Scientist: The target is a DUF995 domain-containing protein from Rhodobacterales.

Target sequence: MRRWAMVCGLIAGLAGPVAAEDWQALDAAAILQALTGRSLAYEDGARQDFRDGGGTTYRAGAGESEGRWRAESGRYCSVWPPSERWSCYALERDTETGRLRFVGSAGDITVGAYQEK

Starting minibinder: GYYFFNYYNYENMSLETMLTAMAAIINDVPDEEKKEKLKKVFDELLEEYGTDPSKEERKEIMKKFEEKVKEVLQ

Folding the sequences together gives this model.
């Protein structure tokens, strides 16, 4: 590629262009493995824990809520009583950092990182 | 009181933060009749906007919910 040969200098070596994030979609089994018994800290300051058996606690602002979660057909779903309406997201993992992102049907993205105990 | 609305940033509220904020506010209401009124408001907002509103729609939902909380709790 004669015209593109000069681009190889930007890709060559260990310091190539900023590595693209590699977000891999999780199926139901992978979602269970990623979340069960774990806690996430979100970029907006919210925190959430996910328990075996489908319980989850979400902490944001001055509030704390108890809800339910499940994994189904490549989606993470949750419900927050008194609402009975489930919301579902694609769940993806960044293979380099281990961070997770929740992708809404409108394309909104929420990124969380595992909290250490 | 409604001081708890000051702890939320409507501009970048994630869907889960919006849902759990409304849930937490309702669940903390001691008066059962007022709690039931607000549960109905919550359900009606999700029926109107769906379960995956856009960021702009989330701001509308939270503004409407806050107005109803103030009306119901006085």
């Amino acid at each position: 590629m004669r015209r593109w040969a000069m681009v190889c200098g930007l890709i060559a070596g260990l310091a190539g262009p900023v590595a693209a994030e590699d977000w891999q979609a999780l199926d139901a089994a992978a979602i269970l493995q990623a979340l069960t018994g774990r806690s996430l800290a979100y970029e907006d300051g919210a925190r959430q824990d996910f328990r075996d058996g489908g319980g989850t606690t979400y902490r944001a602002g001055a509030g704390e809520s108890e809800g339910r979660w499940r994994a189904e057909s490549g989606r993470y779903c949750s419900v927050w009583p008194p609402s009975e309406r489930w919301s579902c997201y694609a769940l993806e993992r960044d293979t380099e950092t281990g961070r997770l992102r929740f992708v809404g049907s409108a394309g909104d993205i929420t990124v969380g990182a595992y909290q250490e105990k | 009181g409604y001081y708890f609305f000051n702890y939320y940033n409507y501009e970048n509220m994630s869907l889960e933060t919006m849902l759990t904020a409304m849930a937490a506010i309702i669940n903390d209401v001691p008066d059962e009749e007022k709690k039931e009124k607000l549960k109905k408001v919550f359900d009606e907002l999700l029926e109107e906007y769906g379960t995956d509103p856009s960021k702009e729609e989330r701001k509308e939902i939270m503004k409407k919910f806050e107005e109803k909380v103030k009306e119901v709790l006085q």

All structures and binding changes here are computed predictions, not measurements.

What does Phe4Tyr + Val41Ala + Phe42Asn do to the binder?

Colleague: It is predicted to strengthen binding, and becomes the baseline. Positions 4 and 41 have no steady target contact before or after. In helix 3, Phe42 lay against target Pro82 and Ser83, whereas Asn42 only grazes Ser83. Binder Ser14 gains hydrogen bonds to target Asp44, but other contacts disappear, so the cause is unclear.

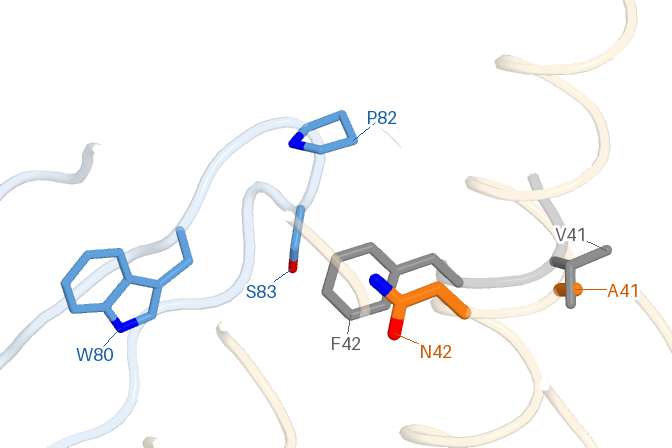
Phe42Asn and Val41Ala with target Trp80, Pro82 and Ser83; old side chains are gray, new ones orange and target residues blue. Here and below, any dashes link polar atoms that lie close in one sampled model; the text follows the consensus of the predictions, so the two can differ.

Scientist: What about Asp28Asn + Asn42Phe?

Colleague: That is expected to be a much weaker binder. Position 28, in helix 2, stays off the target, while Phe42 recovers its packing against target Pro82 and Ser83. Binder Ala23 loses target Trp80, but the contacts hardly explain so large a drop.

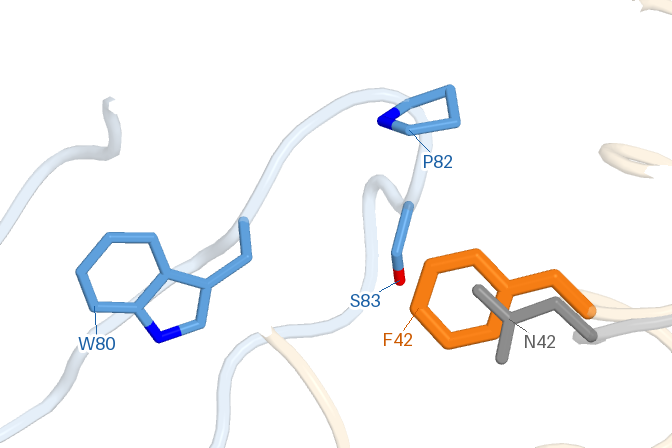
Asn42Phe with target Trp80, Pro82 and Ser83.

Scientist: And Glu16Gln + Thr17Ser + Ala23Leu, all in helix 2?

Colleague: Binding is predicted to weaken sharply, with no reliable placement of the binder. In the baseline, Glu16 hydrogen-bonds to target Ser78, Trp80 and Tyr89, Thr17 bonds to target Asp44 and Tyr58, and Ala23 touches Trp80. Leucine might crowd that tryptophan, though any of the mutations could be responsible.

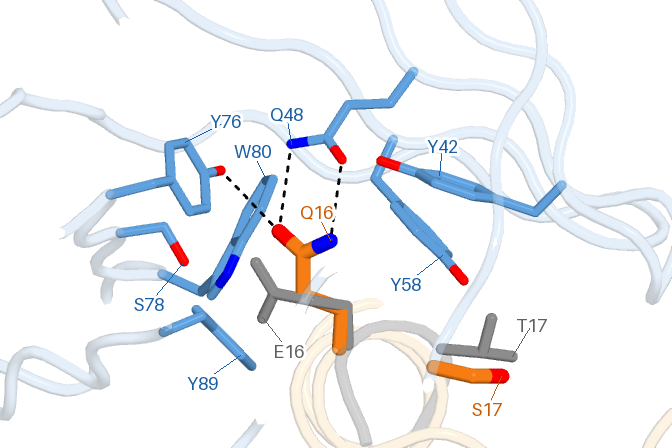
Glu16Gln and Thr17Ser with target Tyr58, Ser78, Trp80 and Tyr89.

Scientist: How does Asp28Asn + Asn42Phe + Leu46Glu fare?

Colleague: It is predicted to be helpful, and is the new baseline. The first two mutations were unfavorable on their own, so Leu46Glu makes the difference here. Like leucine, this helix 3 glutamate rests against target Arg85, but it adds a hydrogen bond to target Ser83, and its negative charge plausibly suits the arginine. The binder also shifts, letting its Tyr7 bond to the backbone of target Asp44 and Ala46.

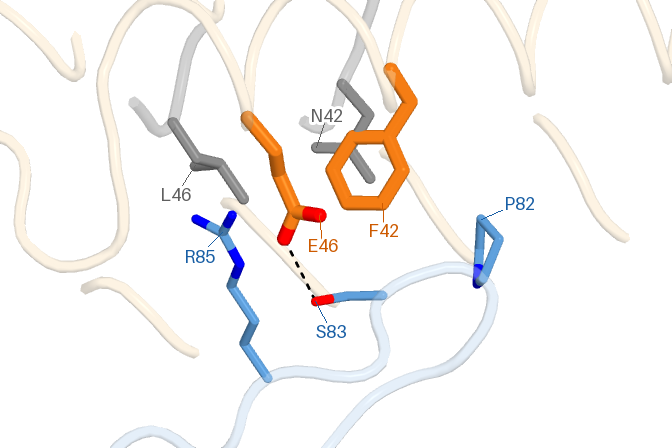
Leu46Glu and Asn42Phe with target Pro82, Ser83 and Arg85.

Scientist: What comes of Tyr4Arg + Leu15Pro + Phe42Tyr?

Colleague: They are predicted to weaken binding. Position 4 loses target Ala62, position 15 moves from target Ser87 to Tyr89, and position 42 keeps target Ser83 but loses Pro82. Binder Tyr7 also gives up its bonds to the target backbone, which may contribute.

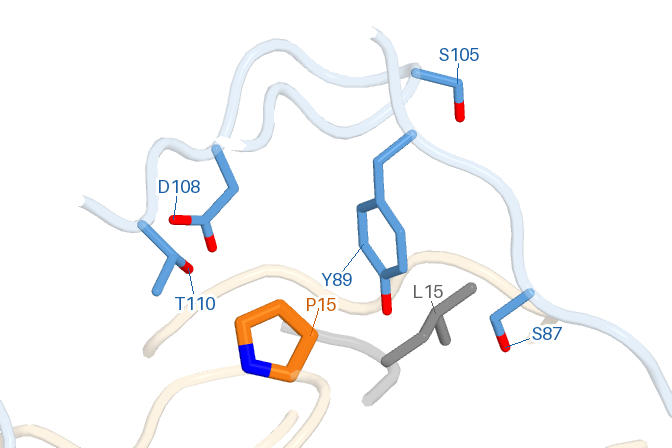
Leu15Pro with target Ser87 and Tyr89.

Scientist: And Met13Asn + Thr20Tyr + Glu46Asn?

Colleague: This design is expected to be a far weaker binder, and its position on the target is uncertain. Loop residue Met13 only brushed target Asp108, but Thr20 nestled against target Tyr58, Ser65 and Trp80, where tyrosine may be too large. Asn46 also removes the negative charge beside target Arg85.

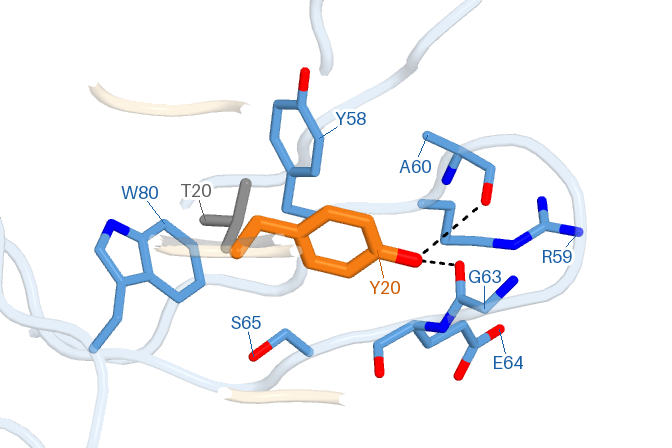
Thr20Tyr with target Tyr58, Ser65 and Trp80.

Scientist: What happens with Glu16Tyr + Leu19Gln + Ala24Phe?

Colleague: The combination is predicted to be harmful. Tyr16 hydrogen-bonds to target Tyr42 and Gln48, replacing glutamate's bonds to Tyr76, Ser78 and Trp80. Gln19 leaves target Trp80 to bond with Ser87 and Tyr89, and Phe24 reaches target Tyr58 but loses a backbone bond to Ser65. The new contacts apparently cannot replace the fit around Trp80.

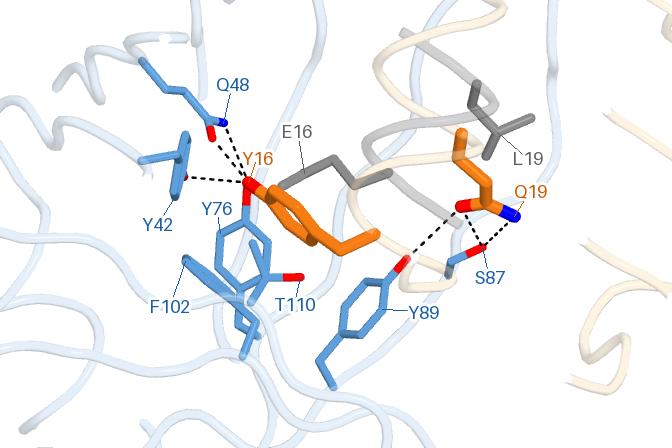
Glu16Tyr and Leu19Gln with target Tyr42, Gln48, Ser87 and Tyr89.

Scientist: How about Tyr8Leu + Ala21Thr?

Colleague: Binding is predicted to weaken. Loop residue Tyr8 leaned on target Ala62 and hydrogen-bonded to its backbone; leucine, lacking a hydroxyl, makes no lasting contact. Position 21 skims Ala62 either way, so losing the tyrosine seems the likelier cause.

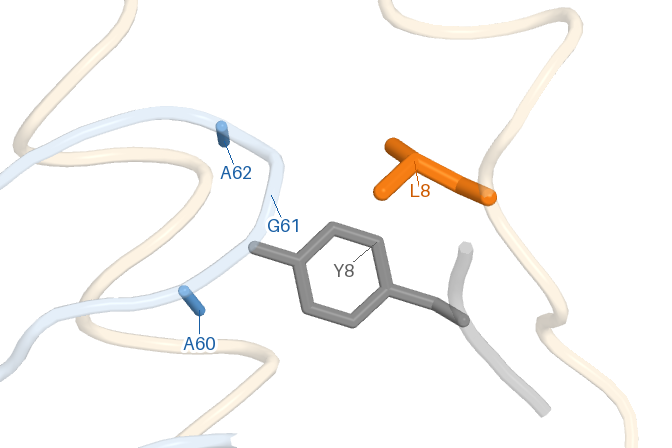
Tyr8Leu with target Ala60, Gly61 and Ala62.

Scientist: And Tyr7Gln + Ile25Met?

Colleague: That pair is predicted to be very harmful. Tyr7, in helix 1, covered target Ala60 and Gly61 while bonding to the backbone of Asp44 and Ala46. Glutamine bonds to the target's Ala62 backbone instead, and binder positions 4, 8 and 25 all lose Ala62. These small target residues may offer a flat surface that suits a ring.

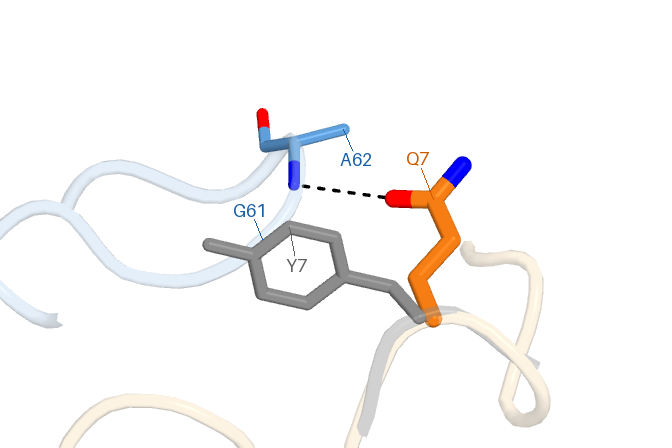
Tyr7Gln with target Gly61 and Ala62, the old binder laid onto the new pose.

Scientist: What does Ile26Val + Glu46Lys give?

Colleague: A much weaker binder is expected, with no dependable bound arrangement. Ile26 touched target Pro82, and valine has less reach. Glu46 bonded to target Ser83 beside Arg85, which could repel a lysine.

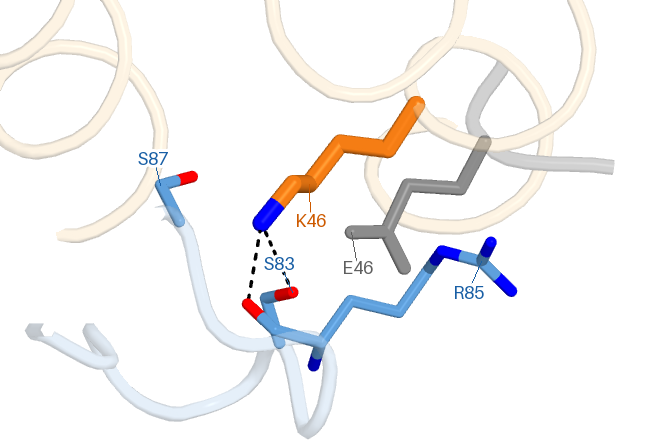
Glu46Lys with target Ser83, Arg85 and Ser87.

Scientist: What about Glu16Gln + Lys55Met?

Colleague: This is expected to be a stronger binder, and both mutations enter the baseline. Gln16 keeps the hydrogen bonds to target Tyr76, Ser78 and Trp80 and adds Gln48, perhaps because an amide can donate as well as accept. In helix 4, Met55 retains lysine's contact with target Asp108 but not Ala106. Binder Asn12 gains a bond to the target's Ile109 backbone, and binder Arg58 to target Ser105. Neither mutation can be credited alone.

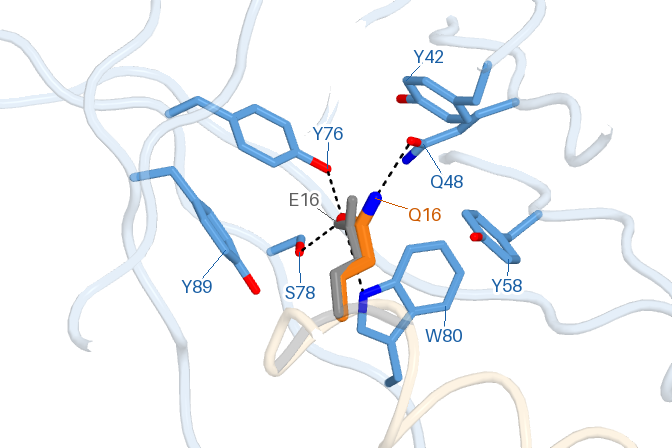
Glu16Gln with target Gln48, Tyr76, Ser78 and Trp80.

Scientist: How does Asn12His + Gln16Trp + Phe42Asn compare?

Colleague: It is predicted to weaken binding greatly. His12 loses target Asp108 and Ile109, and Asn42 scarcely reaches target Pro82 and Ser83. Trp16 lies among target aromatics, including Tyr42, Tyr89 and Phe102, but makes none of glutamine's hydrogen bonds. Hydrophobic bulk seems a poor substitute for them.

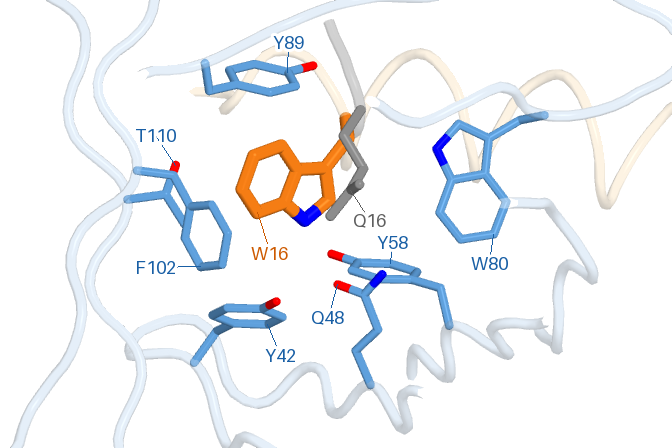
Gln16Trp with target Tyr42, Tyr58, Tyr89 and Phe102.

Scientist: And Gln16Glu + Thr20Pro + Glu46Leu?

Colleague: Together they are predicted to be strongly harmful. Glu16 keeps much of the polar network but loses target Trp80, and Leu46 cannot hydrogen-bond to target Ser83 as glutamate did. Pro20 still meets target Tyr58 and Trp80, though it may strain helix 2, since proline has no backbone amide hydrogen.

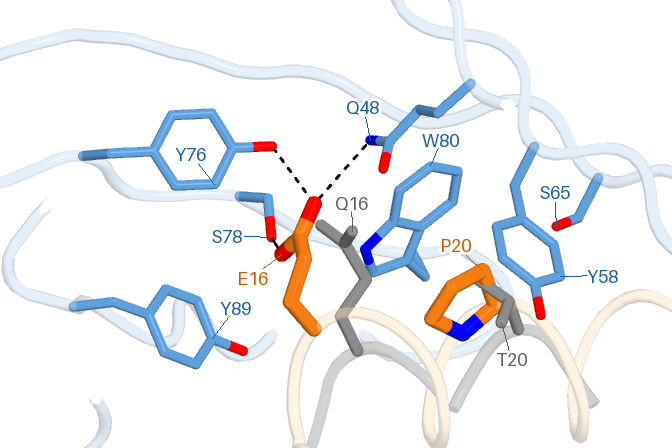
Gln16Glu and Thr20Pro with target Gln48, Tyr58, Ser65 and Trp80.

Scientist: What follows from Asn12Leu + Ala21Leu + Glu46Tyr?

Colleague: The design is expected to be a much weaker binder. Leu12 loses target Asp108 and Ile109, Leu21 loses a faint contact with target Ala62, and Tyr46 lies against target Arg85 without bonding to Ser83. Binder Gln16 loses its bond to target Trp80 and Leu19 its packing there, suggesting the disturbance spreads.

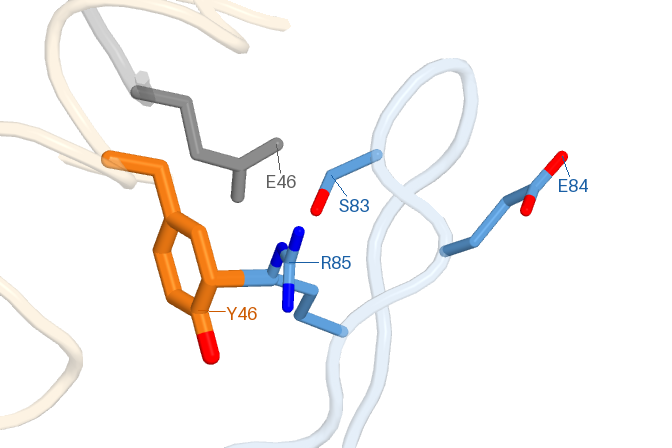
Glu46Tyr with target Ser83, Glu84 and Arg85.

Scientist: How about Tyr7Phe + Leu15Tyr?

Colleague: These are predicted to weaken binding. Phe7 touches target Gly61 but loses the bond to the Asp44 backbone, presumably for want of the hydroxyl. Tyr15 sits against target Ser87 just as leucine did, finding no new partner.

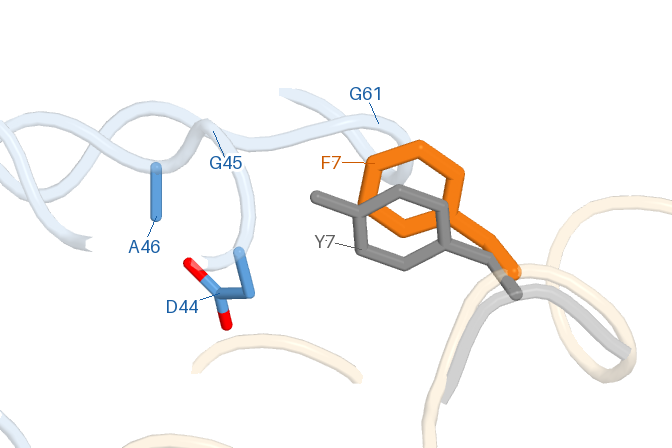
Tyr7Phe with target Asp44 and Gly61.

Scientist: And Thr20Arg + Glu46Ile + Thr51Tyr?

Colleague: That set is predicted to be very harmful. Arg20 reaches target Tyr42 and Gln48 but abandons Ser65, and Ile46 loses target Ser83. Loop position 51 touches target Arg85 with either side chain. Binder Tyr7 and Asn12 also lose their hydrogen bonds, so accommodating the long arginine may unsettle other parts of the interface.

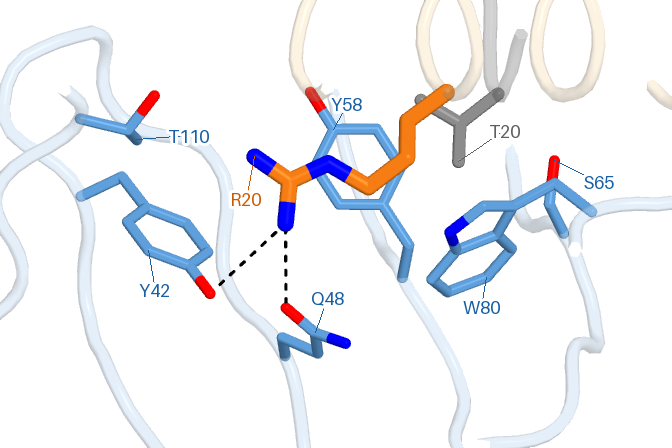
Thr20Arg with target Tyr42, Gln48, Ser65 and Trp80.

Scientist: What does Leu15Phe + Leu19Phe + Ile25Val do?

Colleague: It is predicted to weaken binding substantially. Phe15 moves from target Ser87 to Tyr89, Phe19 keeps target Trp80 and adds Ser83, and the shorter Val25 loses target Ala62. Binder Gln16 no longer bonds to Trp80, so the larger rings may disturb how helix 2 sits.

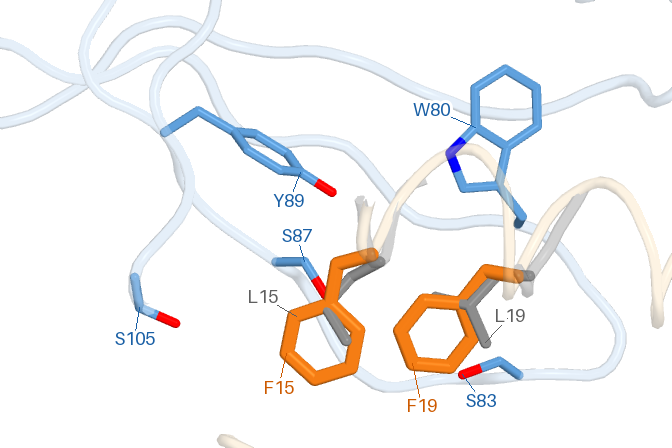
Leu15Phe and Leu19Phe with target Trp80, Ser83, Ser87 and Tyr89.

Scientist: Which design is best overall?

Colleague: The one carrying Phe4Tyr + Glu16Gln + Asp28Asn + Val41Ala + Leu46Glu + Lys55Met, with Phe42 restored. It is expected to be a far stronger binder than the start, and its interface is modelled with confidence.

Final sequence: GYYYFNYYNYENMSLQTMLTAMAAIINNVPDEEKKEKLKKAFDELEEEYGTDPSMEERKEIMKKFEEKVKEVLQ

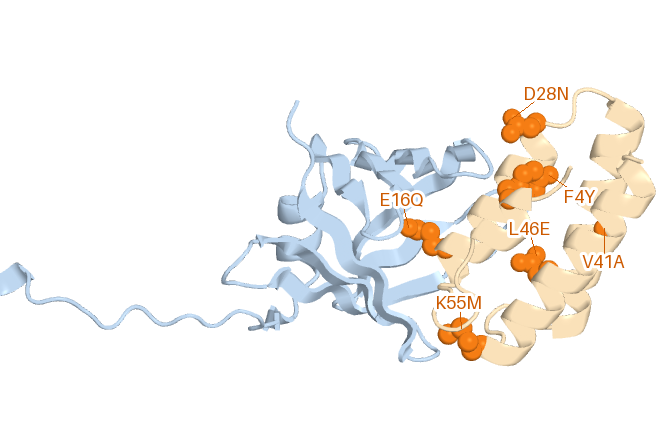
The final complex, with the target pale blue, the binder pale orange and side chains that differ from the start as orange spheres.

Scientist: So what does this target want from a binder?

Colleague: The predictions favor helix 2 fitted against target Tyr58 and Trp80. On the binder, that means Gln16 hydrogen-bonding to target Gln48, Tyr76, Ser78 and Trp80, with an aliphatic Leu19 and a compact Thr20 alongside. The clearest single preference is glutamate at binder position 46, bonding to target Ser83 near Arg85.

Around that center, they favor side chains that can bond to the target backbone: binder Tyr7 to Asp44, and binder Asn12 to Ile109. Binder Ile25 supplies hydrophobic contact with target Ala62, and Ile26 and Phe42 with target Pro82, although the value of Phe42 seems to depend on context.

They disfavor aromatics at binder positions 15 and 16, bulky residues or proline at 20, and replacing Tyr7, Asn12, Leu19 or Glu46. Most of these preferences are inferred from combined mutations, but they suggest preserving well-placed hydrogen bonds before adding bulk.